Design review of a minibinder against a Vulcanisaeta PUA domain containing protein

A tryptophan on a helix near the target's C-terminus was the most distinctive residue of this site, offering both a broad aromatic face and a ring NH for hydrogen bonding. The target was a PUA domain containing protein from Vulcanisaeta, possibly one domain of it, and the binder was a two-helix miniprotein of 66 residues. All structures and binding effects described here came from computation, and none was tested experimentally.

Target sequence: MVKRYFLSNKDIKELSNAVGELGPVFRSAKKVEVYELNEITTVYLVDDKPLVAKLTVKVDSGQREYIIPLLTYFYLNPPYIPSYPTVTVDDGAVPHIVNGADVMRPGIKEISGNFGVGDVLLIKDLKGRYIAIGVSLMTADEMRSTSKGKVIKVIHHLGDKIWNLAQELLKAK

Starting binder sequence: QEEEESEEEYERYEREFRRAQREYRRAYKRAKATGSPEDTREAKNLGKRIYKLLDKLLEALSSSSY

Co-folded model of the target and the binder:
Amino acid sequence: MVKRYFLSNKDIKELSNAVGELGPVFRSAKKVEVYELNEITTVYLVDDKPLVAKLTVKVDSGQREYIIPLLTYFYLNPPYIPSYPTVTVDDGAVPHIVNGADVMRPGIKEISGNFGVGDVLLIKDLKGRYIAIGVSLMTADEMRSTSKGKVIKVIHHLGDKIWNLAQELLKAK
Amino acid sequence: QEEEESEEEYERYEREFRRAQREYRRAYKRAKATGSPEDTREAKNLGKRIYKLLDKLLEALSSSSY
């Protein structure tokens, strides 16, 4: 059920051209291992580090595939920081989010960057730490002008299964 | 020794964090269902505890050699 295999150099190049802001992560890699955890979750180990995930997420119109940085990436002092839009949430929102709740507008203190519906966002706490990855349910302009309701679907957060797997993989020197 | 102590510290906070997540989910469900001041306060206190544990967990992670 779980499959692990290394990508060819050709596959690495194709992947690097298909992943937007994460391209440089793969272009600098000497090896990339694919860890297919299940039908909806794939983890990429880049030079033995679990840095990127591909997730299949249910959305209103069906299923969407997202290739995102794992939160682990930001805690490994990476040489390259991908340029994603961000939102900053207040302290009261943090417990909900790290338990898998979606982000509600009242919990947001800052919205940075431009984005549309379905775009990947980094979610930060007031100390500037990355606590979750989400998918926007509206445009940046709509989010700034909205005062209530659900605005971001959380797809990866500190303490989730993928975070725990990434920590286990890092221990496996 | 220092590396082993840091890993044990992370593992301890990870266990506490996961337990706190479960307790928070139950307390939050109860508070939403009852609306009582006591249940709301309990959920809020557990939320604060989760955030404090998150601080310790990430601090322990930063001190290890990843």

The binder's first helix ran from that tryptophan, Trp163, past the target's Val98 and Asn99 to Pro95 and His96. Its second helix covered the target's Leu158 and Tyr75 and formed salt bridges with Lys127 and Arg129. Each mutant was built on the running best, initially the starting design, and compared with it.

The first mutant combined E14Q and Y28S. The binder's Glu14 had grazed the target's Asn164, and Tyr28 had rested against the target's His96. Computed binding stayed about level, and neither replacement was kept. Gln14 and Ser28 made no lasting contact, and the binder's Ile50 left the target's Pro95, which suggested that these contacts were dispensable.

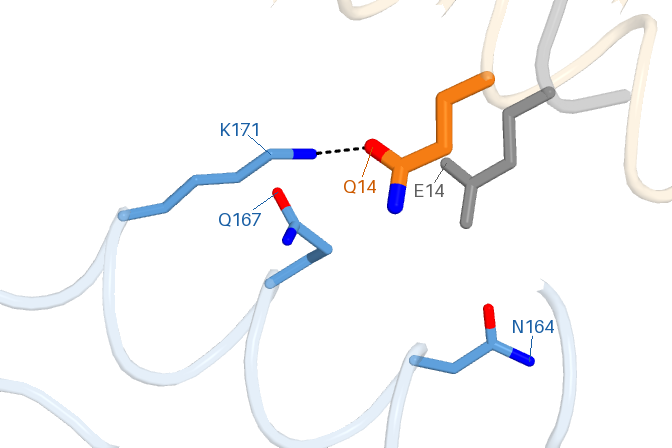
E14Q near the target's Asn164, Gln167 and Lys171, with the old side chain gray, the new one orange and target residues blue. Here and below, any dashes link polar atoms that lie close in one sampled model; the discussion ignores those that don't recur across predictions.

Y28F removed only the hydroxyl from the binder ring that lay on the target's His96. The modelled interface held steady, so Tyr28 stayed. Phenylalanine packed on the same histidine, and the hydroxyl apparently added little.

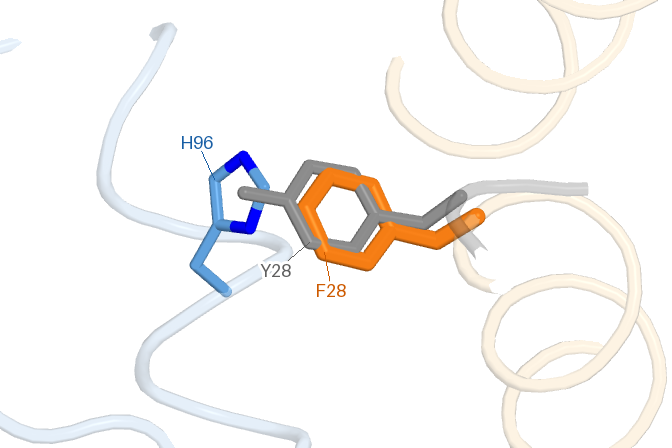
Y28F beside the target's His96.

Y28F was then paired with Y10F. Besides the Tyr28 contact with His96, this involved the binder's Tyr10, which hydrogen bonded to the target's Trp163 and packed on Gln167. There was no real change in computed binding, and the pair was dropped. Both rings kept their packing partners, so the lost bond to Trp163 seemed to cost little.

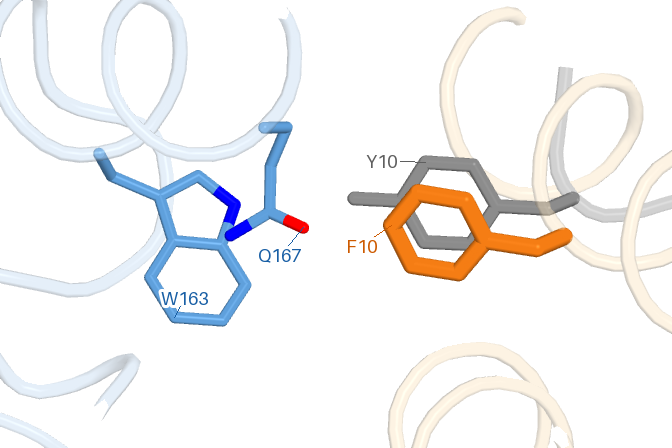
Y10F with the target's Trp163 and Gln167.

The next mutant carried D55E and Y66I. The binder's Asp55 had formed salt bridges with the target's Lys127 and Arg129, while the terminal Tyr66 lay on the target's Leu76 and Leu170. The modelled interface was no better or worse, and the running best stood. The longer Glu55 preserved both bridges and packed on Arg129, while Ile66 reached only Leu76. Either acid appeared to suit this basic patch.

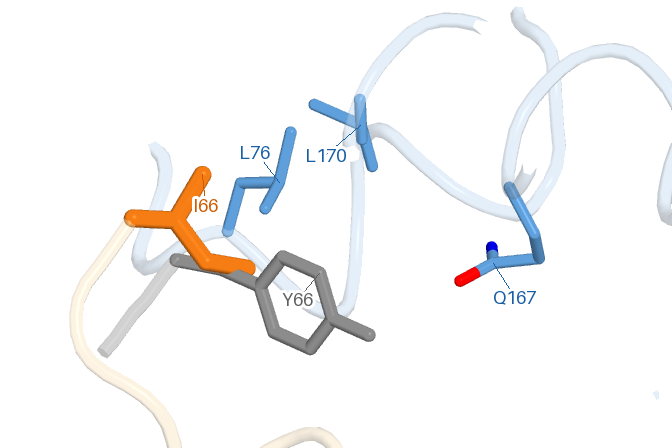
Y66I near the target's Leu76, Gln167 and Leu170.

F17M and L58F altered a hydrophobic residue on each binder helix. Phe17 had packed on the target's Val98, and Leu58 on its Tyr75, Arg129 and Leu158. Computed binding went down, and both were discarded. Phe58 retained the leucine's partners, whereas Met17 made no stable contact. That pointed toward position 17, although this pair could not separate the effects.

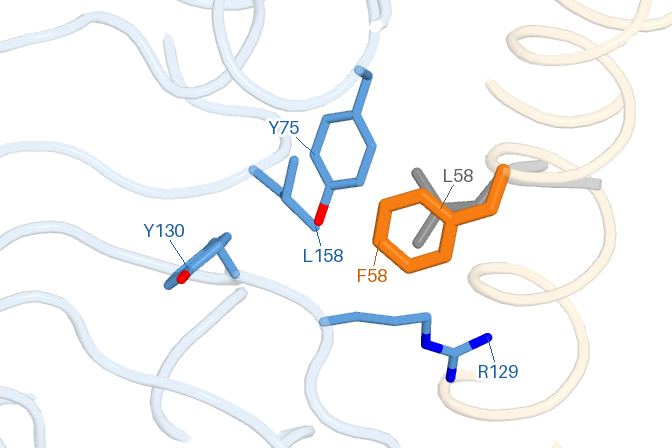
L58F among the target's Tyr75, Arg129, Tyr130 and Leu158.

Y10F was tried alone, again changing the tyrosine that bonded to the target's Trp163 and leaned on Gln167. It left computed binding essentially unchanged and was not retained. Phe10 still packed on Gln167, and the salt bridge to the target's Lys171 passed from the binder's Glu11 to Glu14. The hydroxyl again looked optional.

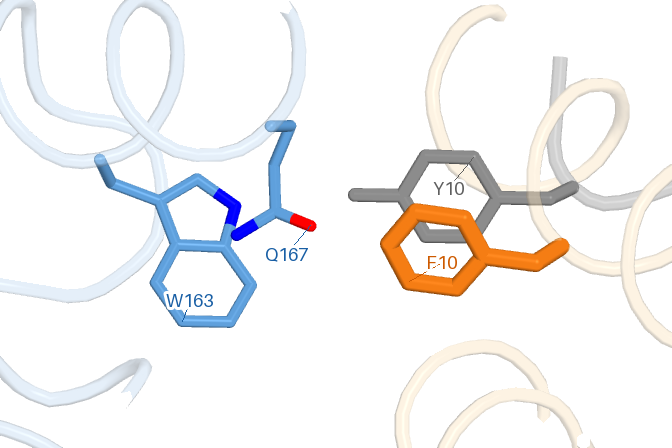
Y10F beside the target's Trp163 and Gln167.

E3D and E7Y replaced two glutamates near the binder's N-terminus, neither in regular contact with the target. The modelled interface stayed much as it was, and so did the running best. Asp3 and Tyr7 also found no partner, probably because they lay outside the binding surface.

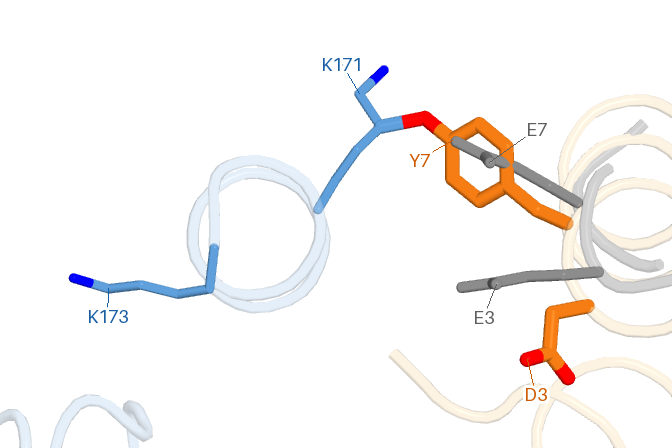
E7Y and E3D, with the target's Lys171 and Lys173.

Q21R came together with S62E. The binder's Gln21 had hydrogen bonded to the backbone of the target's Val98 and packed on Asn99, while Ser62 had no consistent partner. The modelled interface improved, and this mutant became the running best. Arg21 bonded to the backbones of both Val98 and Gly159 and packed on those residues and Asn99. Glu62 only brushed the target's Tyr75. Nearby packing also grew, with the binder's Arg25 on Asn99 and its Tyr51 on Lys127. Arginine's reach and multiple donors suit backbone carbonyls, making it the likelier cause, but it was never tested alone.

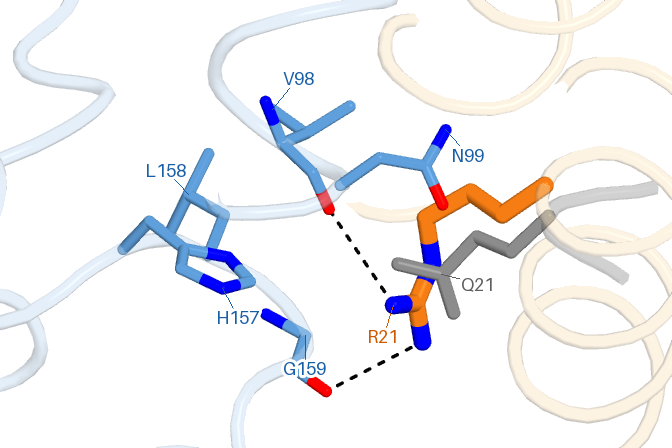
Q21R with the target's Val98, Asn99, His157, Leu158 and Gly159.

E7A shortened a binder glutamate that now lightly touched the target's Lys171. Computed binding hardly moved, and Glu7 remained. Alanine made no contact, so the fleeting approach of opposite charges had probably been worth little.

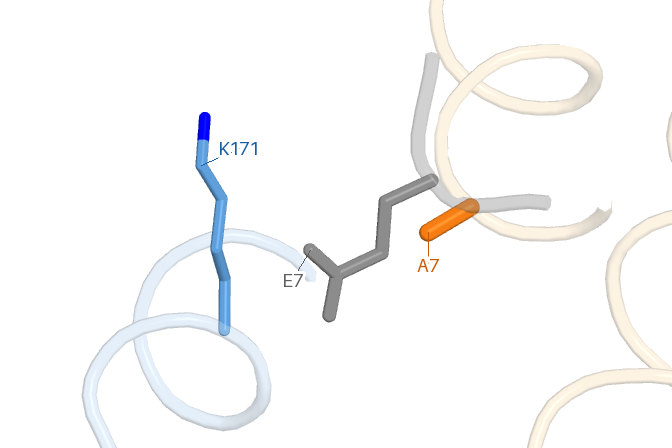
E7A near the target's Lys171.

Y24F changed a binder tyrosine that packed on the target's Pro95 and His96 and hydrogen bonded to the histidine. Computed binding went up, and Phe24 entered the running best. The ring kept both packing partners without the bond, and no new contact explained the gain. One possibility was that the hydroxyl gave up more in contact with water than it recovered from His96.

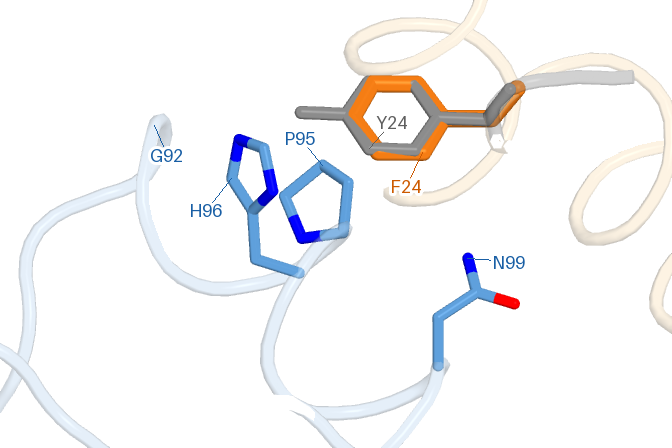
Y24F with the target's Gly92, Pro95, His96 and Asn99.

Y28F returned alongside Y66F. The binder's Tyr28 still lay on the target's His96, but Tyr66 had no settled contact in this design. The modelled interface was about as good as before, and both tyrosines stayed. Phe28 kept His96, and Phe66 reached the target's Leu76 and Leu170. Packing by a presumably mobile chain end seemed to count for little.

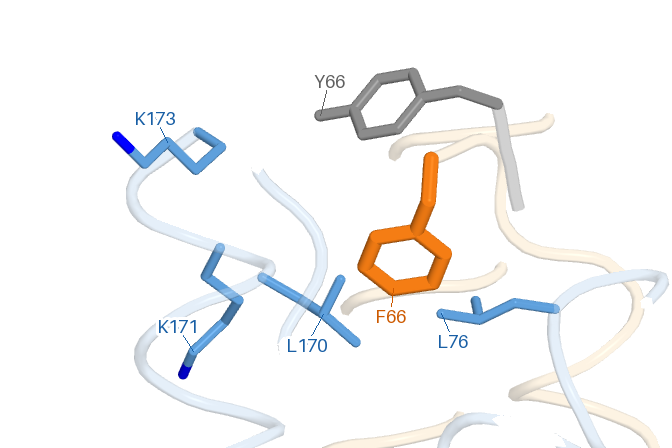
Y66F near the target's Leu76, Leu170, Lys171 and Lys173.

Y66F was also made singly, from the same unengaged tyrosine. Computed binding remained flat, and the replacement was set aside. Phe66 touched the target's Leu170, again suggesting a loose, peripheral contact.

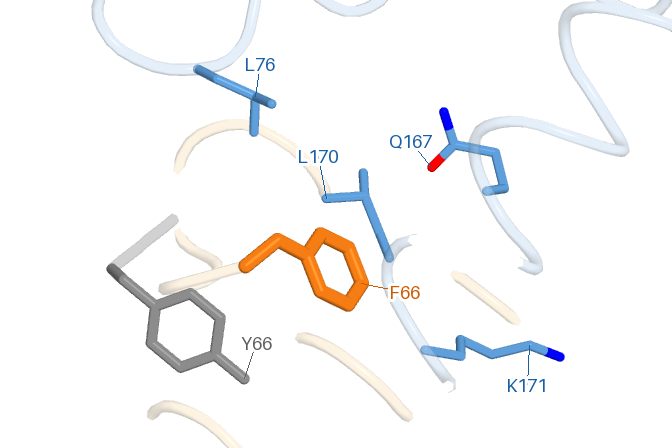
Y66F with the target's Leu76, Gln167, Leu170 and Lys171, the old binder being laid onto the new pose.

Y10F was next combined with E14S. The binder's Tyr10 had its bond to the target's Trp163 and its packing on Gln167, and Glu14 skimmed Asn164. This pair improved the modelled interface and was carried forward. Phe10 packed on both Trp163 and Gln167, and Ser14 hydrogen bonded to Gln167. The binder's Phe17 also gained the target's Leu158 and Gly159, and its Glu11 packed on Lys171. A smaller residue at 14 may have let the helix settle closer. Y10F had been neutral in an earlier background, but E14S was never isolated, so neither could take sole credit.

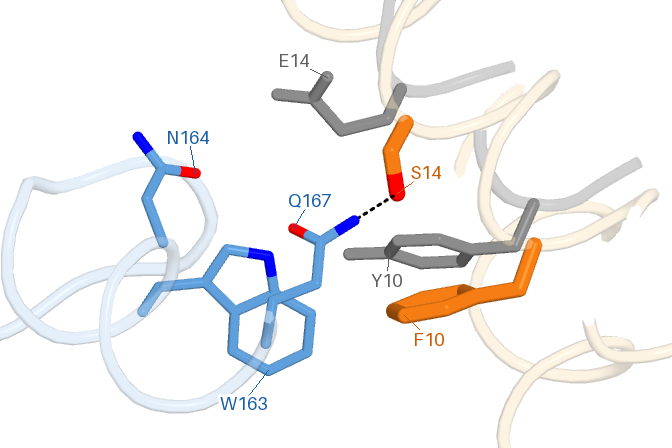
Y10F and E14S with the target's Trp163, Asn164 and Gln167.

F17M, on its own, replaced the binder ring now lying across the target's Val98, Leu158 and Gly159. The modelled interface deteriorated, and Phe17 was retained. Methionine held none of those contacts. A broad, rigid ring probably spanned this surface better than a flexible chain, and the same loss could account for the earlier result with L58F.

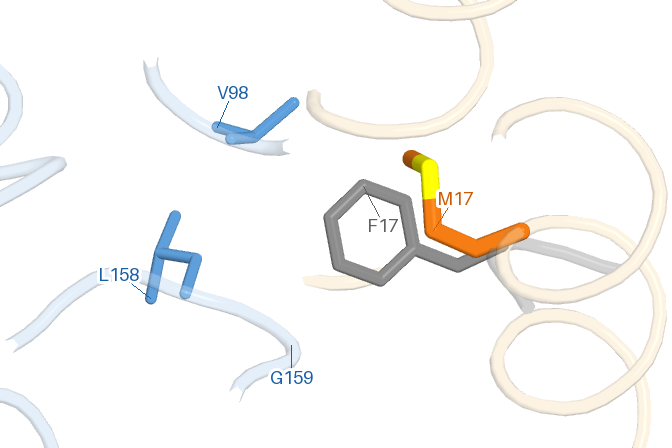
F17M beside the target's Val98, Leu158 and Gly159.

F10Y and R18F followed. The binder's Phe10 had packed on the target's Trp163 and Gln167, and Arg18 had only glanced off Asn164 and Gln167. Down went computed binding, and neither was adopted. Tyr10 traded packing on Trp163 for the old hydrogen bond, and Phe18 found no partner. The binder also lost the Ser14 bond, Glu11 packing on the target's Lys171 and Leu61 packing on its Leu76. Either replacement might have disturbed the fit.

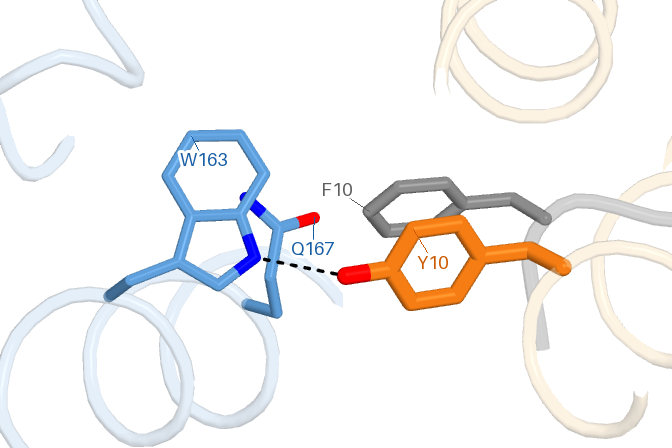
F10Y with the target's Trp163 and Gln167.

E23I and L61F changed the binder's Glu23, which had no stable contact, and Leu61, which sat against the target's Tyr75, Leu76 and Trp163. Computed binding was similar, so the running best was unchanged. Ile23 stayed clear of the target, and Phe61 kept Tyr75 and Leu76 while exchanging Trp163 for Gln167 and Leu170. The Ser14 bond disappeared. This hydrophobic patch apparently had room for either side chain.

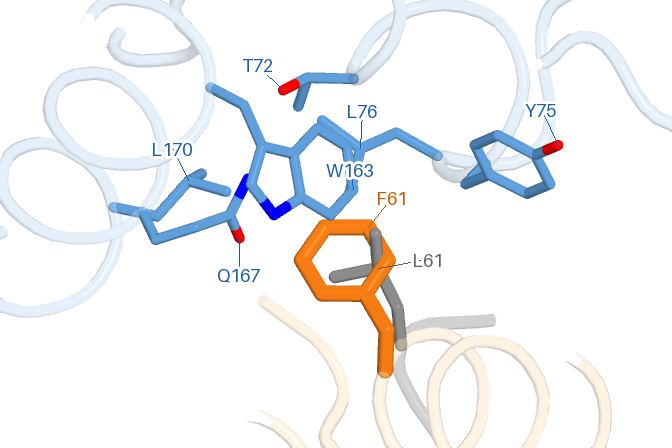
L61F among the target's Thr72, Tyr75, Leu76, Trp163, Gln167 and Leu170.

Another mutant joined F24Y with L58I. The binder's Phe24 had rested on the target's Pro95 and His96, and Leu58 on Tyr75, Arg129 and Leu158. The modelled interface deteriorated, and the pair was rejected. Tyr24 regained its bond to His96, while the beta-branched Ile58 lost Leu158. The Ser14 bond, Glu11 packing on Lys171 and Leu61 packing on Leu76 also vanished. Tyrosine had already fared worse than phenylalanine at 24, so the isoleucine's share was uncertain.

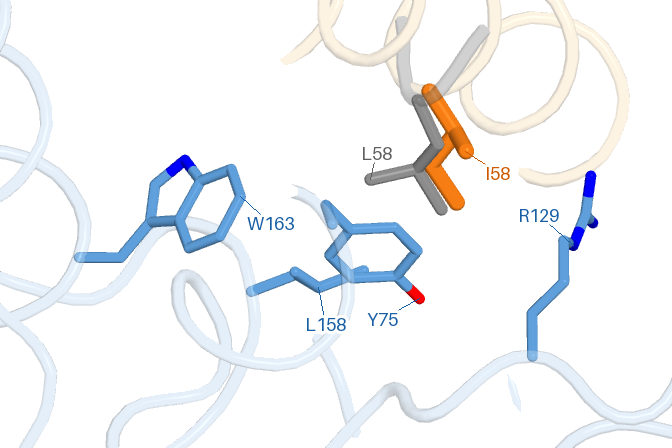
L58I with the target's Tyr75, Arg129, Leu158 and Trp163.

Y66F was revisited with the binder's Tyr66 now packing on the target's Leu170. It made no appreciable difference to computed binding and was left out. Phe66 touched Leu170 and Lys171, and the Ser14 bond to Gln167 was again absent, suggesting that this bond was not essential.

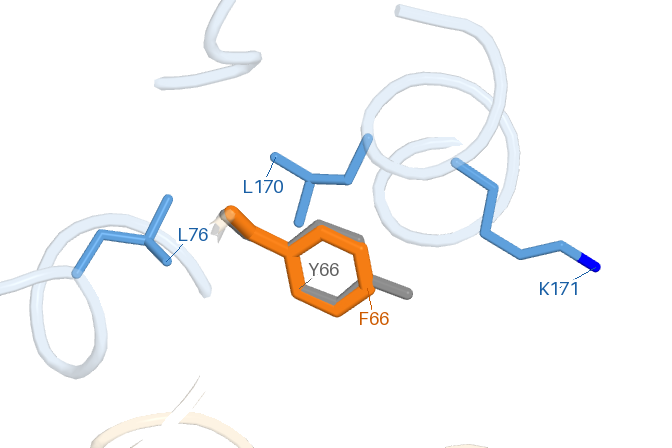
Y66F beside the target's Leu76, Leu170 and Lys171.

The best design overall carried Y10F, E14S, Q21R, Y24F and S62E. Its predicted binding was far better than that of the start, and its interface was modelled with confidence.

Final binder sequence: QEEEESEEEFERYSREFRRARREFRRAYKRAKATGSPEDTREAKNLGKRIYKLLDKLLEALESSSY

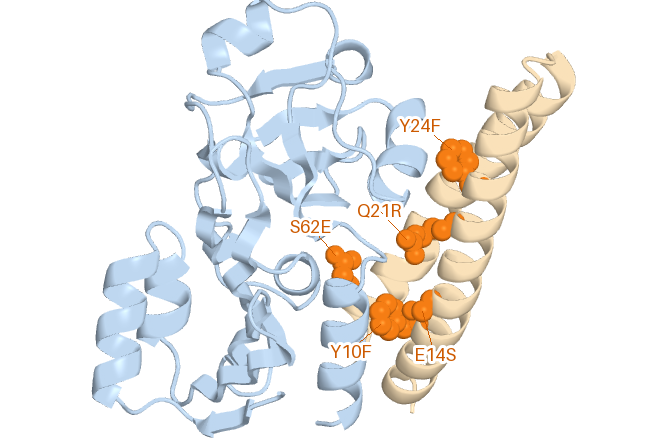
The whole final complex, with the target pale blue, the binder pale orange and the side chains that differ from the start as orange spheres.

On the binder's first helix, the predictions favored phenylalanine at 17 across the target's Val98, Leu158 and Gly159, and at 24 against Pro95 and His96. These were the clearest preferences, each supported by a single replacement. They also favored two pairs: Arg21, bonding to the target's backbone at Val98 and Gly159, together with Glu62, and Phe10 on the target's Trp163 together with a small serine at 14.

On the second helix, the modelled interface rested on Leu58 against the target's Tyr75, Arg129 and Leu158, leucine or phenylalanine at 61 by Tyr75 and Leu76, and an acid at 55 facing Lys127 and Arg129. The binder's Arg25, Ile50, Tyr51 and Leu54 also made contacts but were never varied. Replacements at 3, 7, 23, 28 and 66 brought no predicted gain. The predictions argued against methionine at 17 and tyrosine at 24, and less firmly against phenylalanine at 18 or changes to Leu58, which were seen only in pairs. At the binder's aromatic positions, they favored good ring packing and gave no reward for a tyrosine's extra hydrogen bond.